Q: The target is a peptidase inhibitor family I36 protein from Streptomyces, and the binder is a 93-residue miniprotein. All structures and binding outcomes discussed here are computed, not measured.
Target sequence: MQMRRTAGLMATSATLALFATLGSTTGASAAIYPSADGCVPGDVCLYLNATSSPSFSRSVNWSGTYWSEKIVNNGTAQAGYDHIRFTAEKYSPLAGGVVKYKGCLHYATSDGSGGQYKVDLPSTNSYGFSVKSLTWGPECGSGEKPLQYA
Starting binder sequence: QDSQFEEELRAFMETMKAMAPTLKGLQAQLKQQEQQERQSQQQSQSQQSGRQRRRNRKTIKQIQRDIRVLQRKMRKDREDFLQALLKNLQRQQ
The starting design is the first current lead. What happens with Arg10→Trp + Met19→Trp, both on the binder's helix 1?

A: This mutant is predicted to destabilize the complex, so the starting design remains the current lead. In that lead, the binder's Arg10 lies against the target's Tyr91, and its Met19 against the target's Trp67. With tryptophan at both positions, the model no longer settles on a trustworthy arrangement, so the new contacts can't be read. One possible reason is size: tryptophan is bulkier than methionine, and the site may not have room for it. The two replacements come together, so neither can be blamed alone.

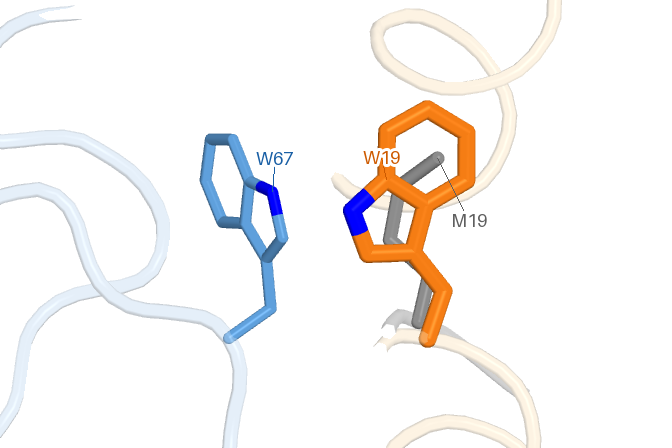
Close-up of the binder's Met19→Trp, with the old side chain in gray, the new one in orange and the target's Trp67 in blue. Throughout, dashed lines are the polar contacts of just the one model drawn; the text goes by what most predictions agree on, which may be fewer bonds.

Q: Next, from the same lead, Ala11→Tyr + Pro21→His, again on helix 1. How does that mutant fare?

A: It is predicted to destabilize the complex, and the lead stays unchanged. The binder's Ala11 sits against the target's Tyr91 and Tyr127, while its Pro21 touches the target's Thr65. Once both are replaced, no reliable pose emerges. Tyrosine is far larger than alanine, so crowding between the two target tyrosines is a plausible cause, though the histidine could contribute as well.

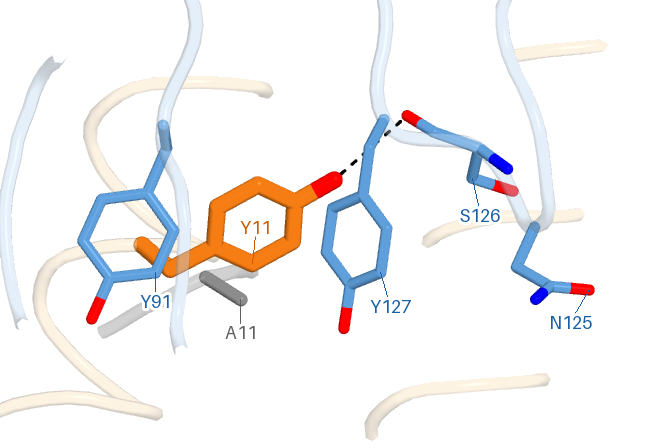
Close-up of the binder's Ala11→Tyr near the target's Tyr91, Asn125, Ser126 and Tyr127.

Q: What about Glu7→Asn + Pro21→Ile, also on helix 1?

A: Here the complex is predicted to be strongly stabilized, and the mutant becomes the current lead, carrying both replacements forward. Glu7 in the old lead leans on the target's Tyr91 and Pro93; Asn7 instead rests on Pro93 and Gly96. Ile21 keeps the contact with the target's Thr65 that Pro21 has. Around them, the binder's Glu8 and Ala11 gain packing on Pro93, and Thr22 gains packing on Trp67, while Thr15 gives up its hydrogen bond to the backbone of Ser126. Proline fits poorly inside a helix and isoleucine fits well, which may be part of the gain. The earlier histidine at position 21 doesn't test this idea cleanly, because it came with Ala11→Tyr. How much Asn7 adds is also unknown.

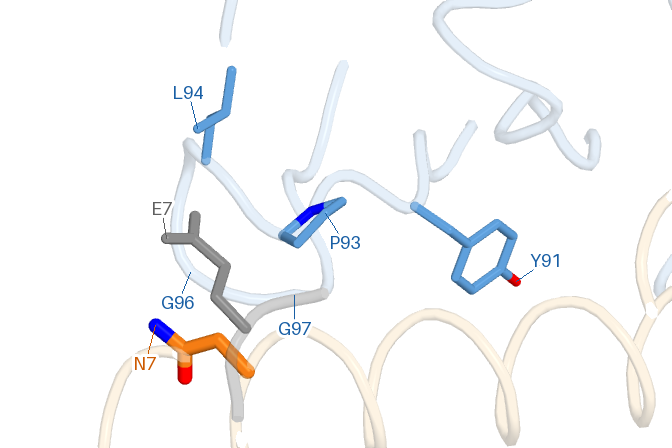
Close-up of the binder's Glu7→Asn with the target's Tyr91, Pro93, Leu94, Gly96 and Gly97.

Q: On that new lead, take Gln4→Trp on helix 1 + Lys76→Ser on helix 2.

A: The pair is predicted to destabilize the complex strongly, and it is set aside. Neither original residue does much at the interface: the binder's Gln4 only brushes the target's Pro93, and its Lys76 only grazes Ser126. Their replacements make no lasting contact at all. Nearby, the binder loses packing from Asn7 on Gly96, from Ala11 on Pro93 and from Glu14 on Val98. A large, greasy tryptophan without a partner may be unfavorable, but the contacts don't fully account for so large a drop.

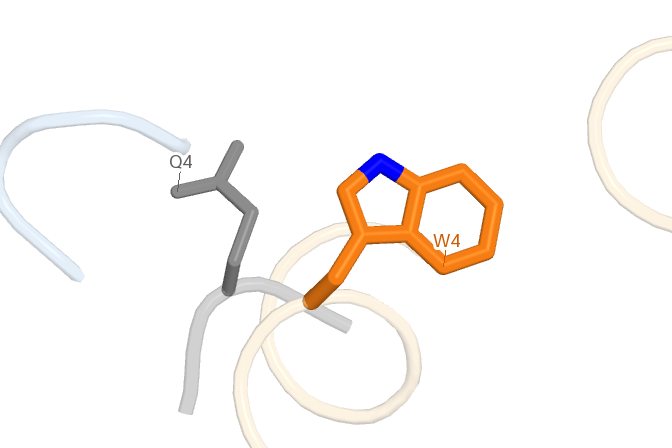
Close-up of the binder's Gln4→Trp, with the old binder laid onto the new pose and no target residue close enough to be drawn.

Q: And Leu26→Ala on helix 1 + Arg55→Lys on helix 2?

A: This mutant, too, is predicted to destabilize the complex strongly, leaving the lead in place. The binder's Leu26 lightly touches the target's Leu48, Ser55 and Tyr66, and its Arg55 grazes the target's Arg4; both touches vanish. The whole binder shifts in the model. Its Arg10 picks up a hydrogen bond to the target's Tyr91, but packing on Gly96, Val98 and Trp67 is lost. Cutting leucine down to alanine removes much of a greasy side chain, which may loosen this end of the interface. Arg55→Lys keeps the positive charge, yet its share of the effect isn't isolated.

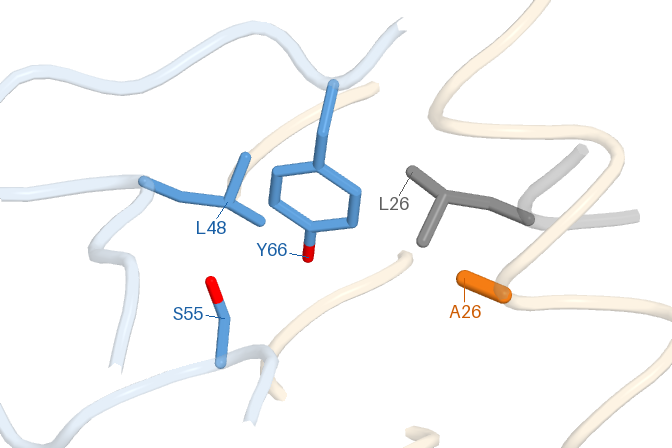
Close-up of the binder's Leu26→Ala near the target's Leu48, Ser55 and Tyr66.

Q: Now two small trims on helix 1: Ala18→Gly + Thr22→Ser.

A: Small as they look, they are predicted to destabilize the complex strongly. The lead keeps Ala18, which rests on the target's Tyr91, and Thr22, which packs against Tyr66 and Trp67 and whose side chain hydrogen-bonds to the backbone of Trp67. The mutant yields no dependable pose. Each replacement removes a methyl group, and glycine also makes a helix more flexible, so lost contact and lost rigidity are both plausible causes.

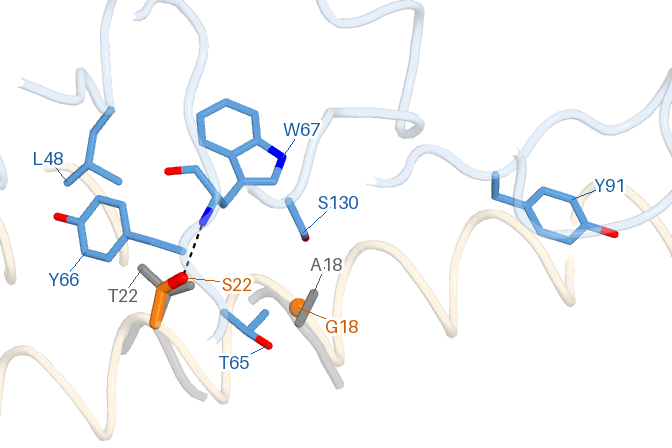
Close-up of the binder's Thr22→Ser and Ala18→Gly with the target's Leu48, Thr65, Tyr66, Trp67, Tyr91 and Ser130.

Q: What if position 22 gets something longer instead: Thr15→Phe + Thr22→Lys?

A: That combination is predicted to destabilize the complex strongly, and the lead stands. The binder's Thr15 packs on the target's Trp67, and Thr22 has the packing and hydrogen bond just described. With Phe15 and Lys22, the model again finds no pose worth trusting. Both newcomers are much larger than threonine, and lysine adds a charge beside aromatic rings, so poor fit is a reasonable guess. Which one does the harm can't be told.

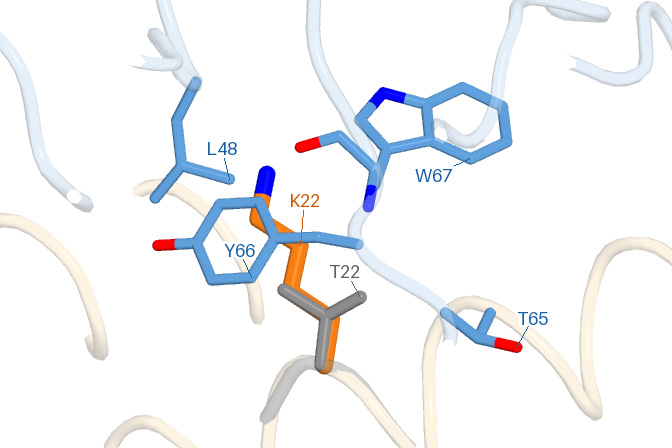
Close-up of the binder's Thr22→Lys, laid onto the earlier design's pose, with the target's Leu48, Thr65, Tyr66 and Trp67.

Q: Consider two glutamates on helix 1: Glu8→Met + Glu14→Ile.

A: Replacing them is predicted to destabilize the complex, so both glutamates stay. Ile14 holds the same contacts as Glu14, on the target's Tyr91 and Val98. Met8 does not match its predecessor: Glu8 packs on Pro93, whereas Met8 only skims Tyr127. The binder's Thr15 and Thr22 also lose their packing on Trp67. The weakened contact at position 8 may matter, but the pair doesn't separate the two effects.

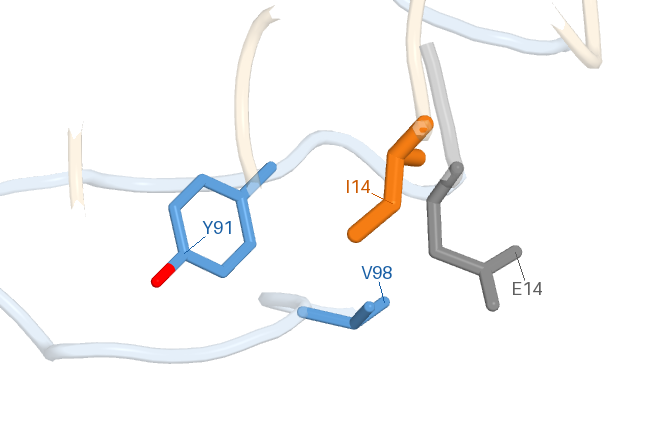
Close-up of the binder's Glu14→Ile with the target's Tyr91 and Val98.

Q: Glu8→Asp + Phe12→Leu, then, both still on helix 1?

A: The mutant is predicted to destabilize the complex strongly and isn't adopted. Asp8 actually gains a hydrogen bond to the target's Tyr127 and packs on it, but it gives up Pro93. Leu12 brushes Ser126 and Tyr127, where Phe12 brushes Tyr127 alone. The binder also shifts, losing packing on Gly96, Val98 and Trp67. Aspartate is shorter than glutamate, so reaching Tyr127 may cost contact elsewhere; the loss of the aromatic ring at position 12 could weigh in too.

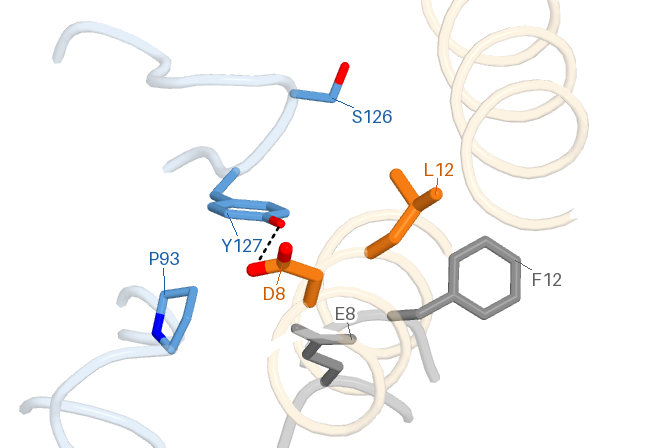
Close-up of the binder's Glu8→Asp and Phe12→Leu near the target's Pro93, Ser126 and Tyr127.

Q: How does Gln29→Lys on helix 1 + Val69→Leu on helix 2 compare?

A: It is predicted to stabilize the complex, and both replacements join the current lead. Lys29 grazes the target's Ser55 just as Gln29 does. Val69 has no steady partner, while the longer Leu69 packs on the target's Leu48. That added greasy contact is a likely contributor, although the pair is only tried together. The binder's Glu14 loses its packing on Val98 in exchange.

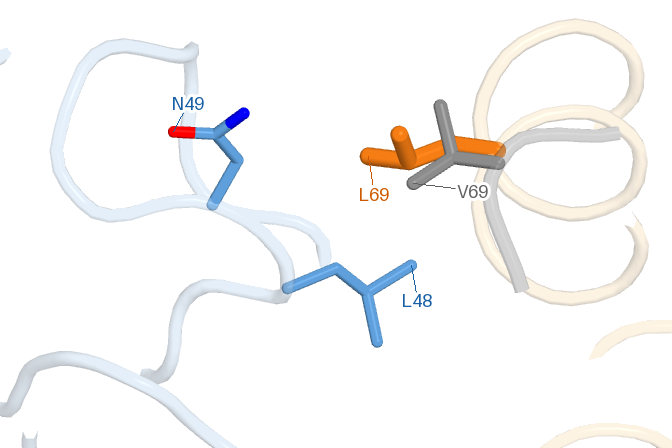
Close-up of the binder's Val69→Leu with the target's Leu48 and Asn49.

Q: Two leucines on helix 2 follow: Gln52→Leu + Asp77→Leu.

A: The complex is predicted to be stabilized again, so this mutant is the new lead, with both leucines carried forward. Position 52 has no lasting target contact before or after. Asp77 only grazes the target's Ser126, while Leu77 packs on Ser126 and Tyr127. On helix 1, Glu8 gains packing on Tyr127, Ala11 on Gly97 and Glu14 on Val98. A greasy side chain probably suits the ring of Tyr127 better than a charged one, but Leu52 may also help in ways the contacts don't show.

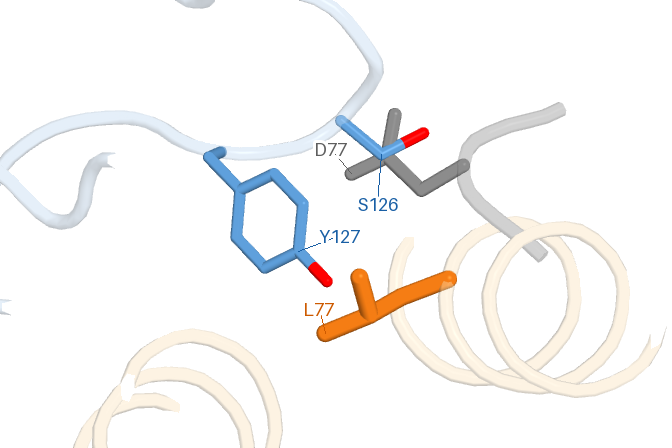
Close-up of the binder's Asp77→Leu with the target's Ser126 and Tyr127.

Q: What does Gly25→Ala on helix 1 + Asp66→Asn on helix 2 do to this lead?

A: Almost nothing: the predicted stability of the complex is about the same, and the lead is kept. Ala25 lightly touches the target's Tyr66, where Gly25 has no steady contact. Asn66 retains the packing of Asp66 on Leu48 and adds Ser55, while the binder's Lys73 gains a hydrogen bond to the target's Asn49. These extra contacts bring no clear predicted benefit, and the model doesn't show why.

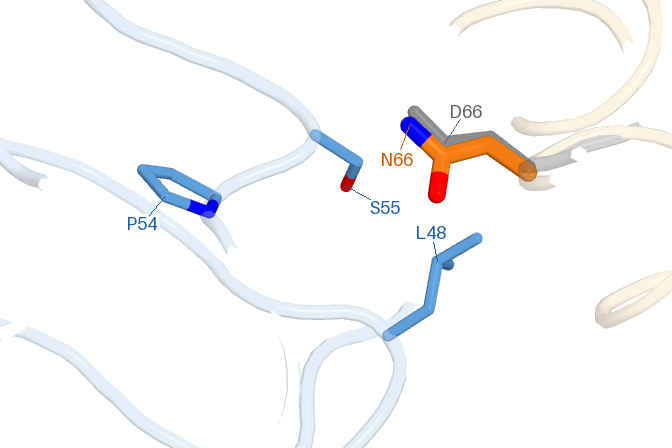
Close-up of the binder's Asp66→Asn near the target's Leu48, Pro54 and Ser55.

Q: Glu14→Phe + Gln33→Asn, both on helix 1?

A: The complex is predicted to be neither stabilized nor destabilized to any real degree, so the lead doesn't change. Phe14 still covers the target's Tyr91 and Val98 and spreads onto Glu89 and Lys90. Position 33 has no steady contact either way. Meanwhile, the binder's Arg10 lets go of Gly96 and Gly97 and packs on Tyr91, as does Ala11, and Asn7 loses Gly96. Gains and losses may simply offset each other.

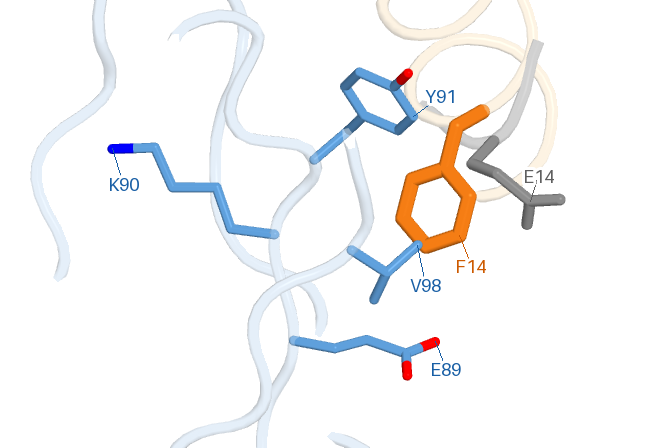
Close-up of the binder's Glu14→Phe with the target's Glu89, Lys90, Tyr91 and Val98.

Q: Asp66→Asn returns, this time with Gln36→Ala on helix 1. Any difference?

A: No meaningful one; predicted stability again stays level with the lead, which is retained. Asn66 packs on the target's Leu48 and Ser55, as it does beside Ala25. Position 36 has no lasting target contact with either residue. Asparagine and aspartate are nearly the same size, which may be why this spot accepts both.

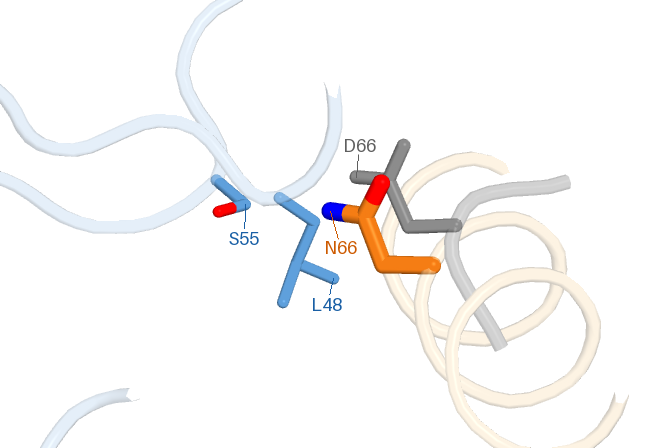
Close-up of the binder's Asp66→Asn with the target's Leu48 and Ser55.

Q: Back on helix 1, what of Arg10→Lys + Ala18→Leu?

A: The two together are predicted to destabilize the complex, and the lead holds. The side chain of Arg10 hydrogen-bonds to the backbone of the target's Gly96 and packs on Gly97; Lys10 merely brushes Gly96. Leu18 leaves Tyr91, where Ala18 rests, for Thr65 and Ser130. The binder's Glu8 and Ala11 lose contacts as well. The larger leucine may push the helix off its best fit, but the weaker grip at position 10 is an equally fair suspect.

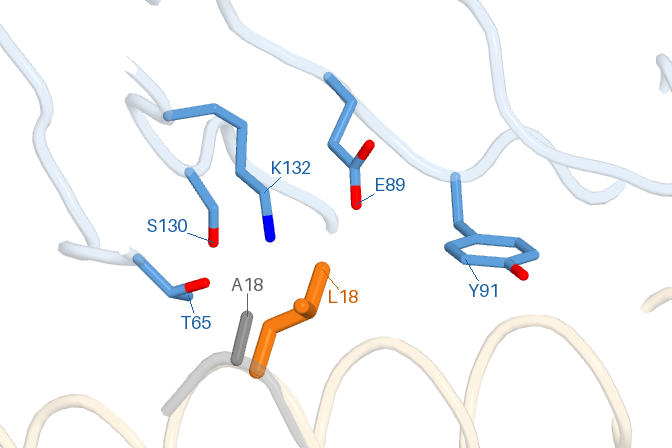
Close-up of the binder's Ala18→Leu near the target's Thr65, Glu89, Tyr91, Ser130 and Lys132.

Q: And on helix 2, Asp66→Asn + Leu77→His?

A: Predicted stability is about equal to the lead's, so Asp66 and Leu77 remain. Asn66 behaves as before. His77 keeps the packing on the target's Ser126 and Tyr127, and its side chain adds a hydrogen bond to the backbone of Ser126. Histidine's flat ring can still lie against a tyrosine, which may explain why the exchange is tolerated.

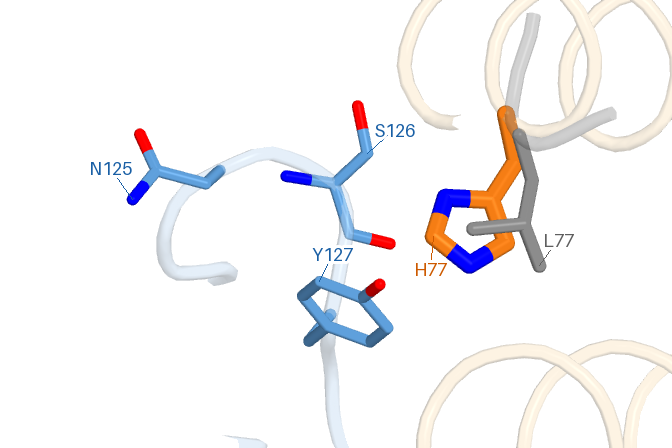
Close-up of the binder's Leu77→His with the target's Asn125, Ser126 and Tyr127.

Q: Phe12→Met on helix 1 + Gln62→Glu on helix 2?

A: This one is predicted to destabilize the complex, so it goes no further. Met12 packs on the target's Tyr127 more firmly than Phe12, which only brushes it. Glu62 loses the light touch of Gln62 on Ser53 and Pro54. The binder's Arg10 swaps Gly96 and Gly97 for Tyr91, Asn7 gains a hydrogen bond to the backbone of Pro93, and Ala11 loses Ser92. Since several contacts improve, they don't explain the decline.

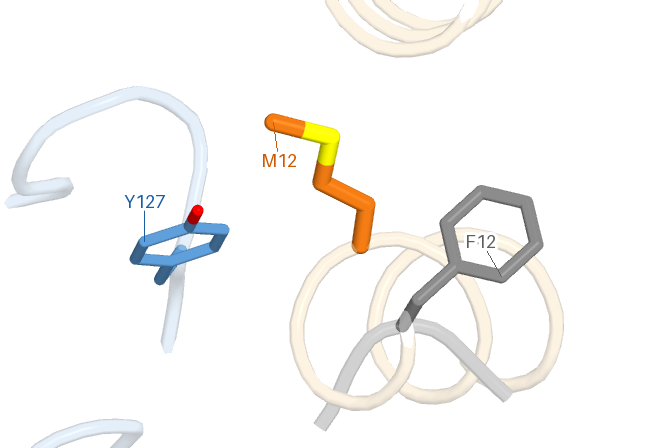
Close-up of the binder's Phe12→Met with the target's Tyr127.

Q: Finally for position 14, Glu14→Phe again, now with Gln62→Asp.

A: The result is level with the current lead in predicted stability, and the lead is unchanged. Phe14 packs on the target's Glu89, Tyr91 and Val98, while Asp62 loses the faint contacts with Ser53 and Pro54. Asn7 and Arg10 give up Gly96, and Arg10 and Ala11 turn to Tyr91. Losing the touch at position 62 therefore seems affordable here.

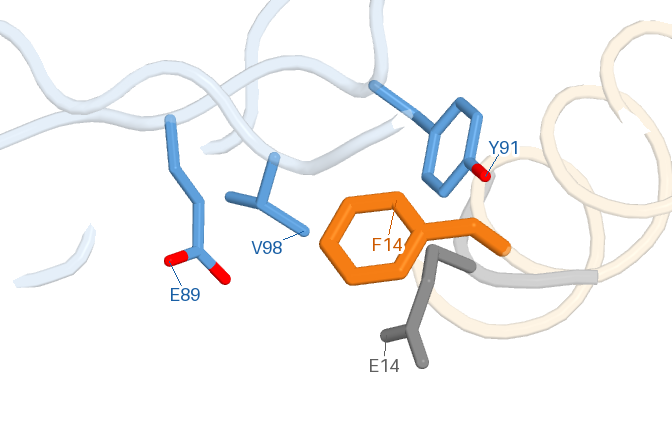
Close-up of the binder's Glu14→Phe with the target's Glu89, Tyr91 and Val98.

Q: Which design ends up as the overall best, and what does it carry?

A: It is the lead set by Gln52→Leu + Asp77→Leu. Relative to the starting design it has Glu7→Asn, Pro21→Ile, Gln29→Lys, Gln52→Leu, Val69→Leu and Asp77→Leu, and its complex is predicted to be far more stable.
Final binder sequence: QDSQFENELRAFMETMKAMAITLKGLQAKLKQQEQQERQSQQQSQSQQSGRLRRRNRKTIKQIQRDIRLLQRKMRKLREDFLQALLKNLQRQQ

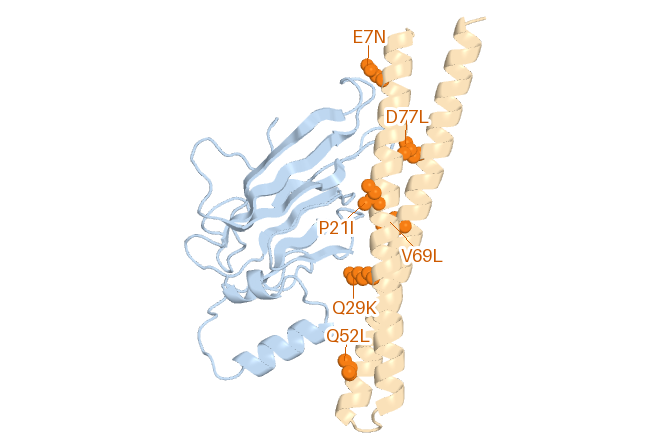
The whole final complex, with the target in pale blue, the binder in pale orange and the side chains that differ from the start as orange spheres.

Q: What, then, does this target want from a binder?

A: The predictions favor a helix 1 that lies closely along the target's Trp67, Tyr91, Pro93 and Tyr127, with helix 2 adding support at Leu48 and Tyr127.

On helix 1, small residues belong where space looks tight. Ala11 and Ala18 are the safe choices: tyrosine at 11, and glycine or leucine at 18, all appear in mutants predicted to be worse. Thr22 combines packing with a hydrogen bond to the backbone of Trp67, and neither serine nor lysine replaces it successfully, though each is tried with a partner. Keeping Thr15, Met19, Leu26 and Phe12 is also favored, with the same caution. Glu8 and Arg10 look worth keeping as polar contacts, while position 14 accepts glutamate or phenylalanine. Asn7 and Ile21 arrive together with the largest predicted gain, so their separate worth is open.

On helix 2, greasy side chains are favored at 69, facing Leu48, and at 77, facing Tyr127, where histidine does about as well as leucine. Position 66 takes aspartate or asparagine. Lys73 forms a salt bridge with the target's Glu69 and is never replaced, so its importance is untested.

What to avoid is bulk forced into the close-fitting stretch of helix 1, trimming of its snug residues, and a large greasy residue at position 4, where it finds no partner. Extra contacts alone are no guarantee: several mutants gain them without any predicted improvement.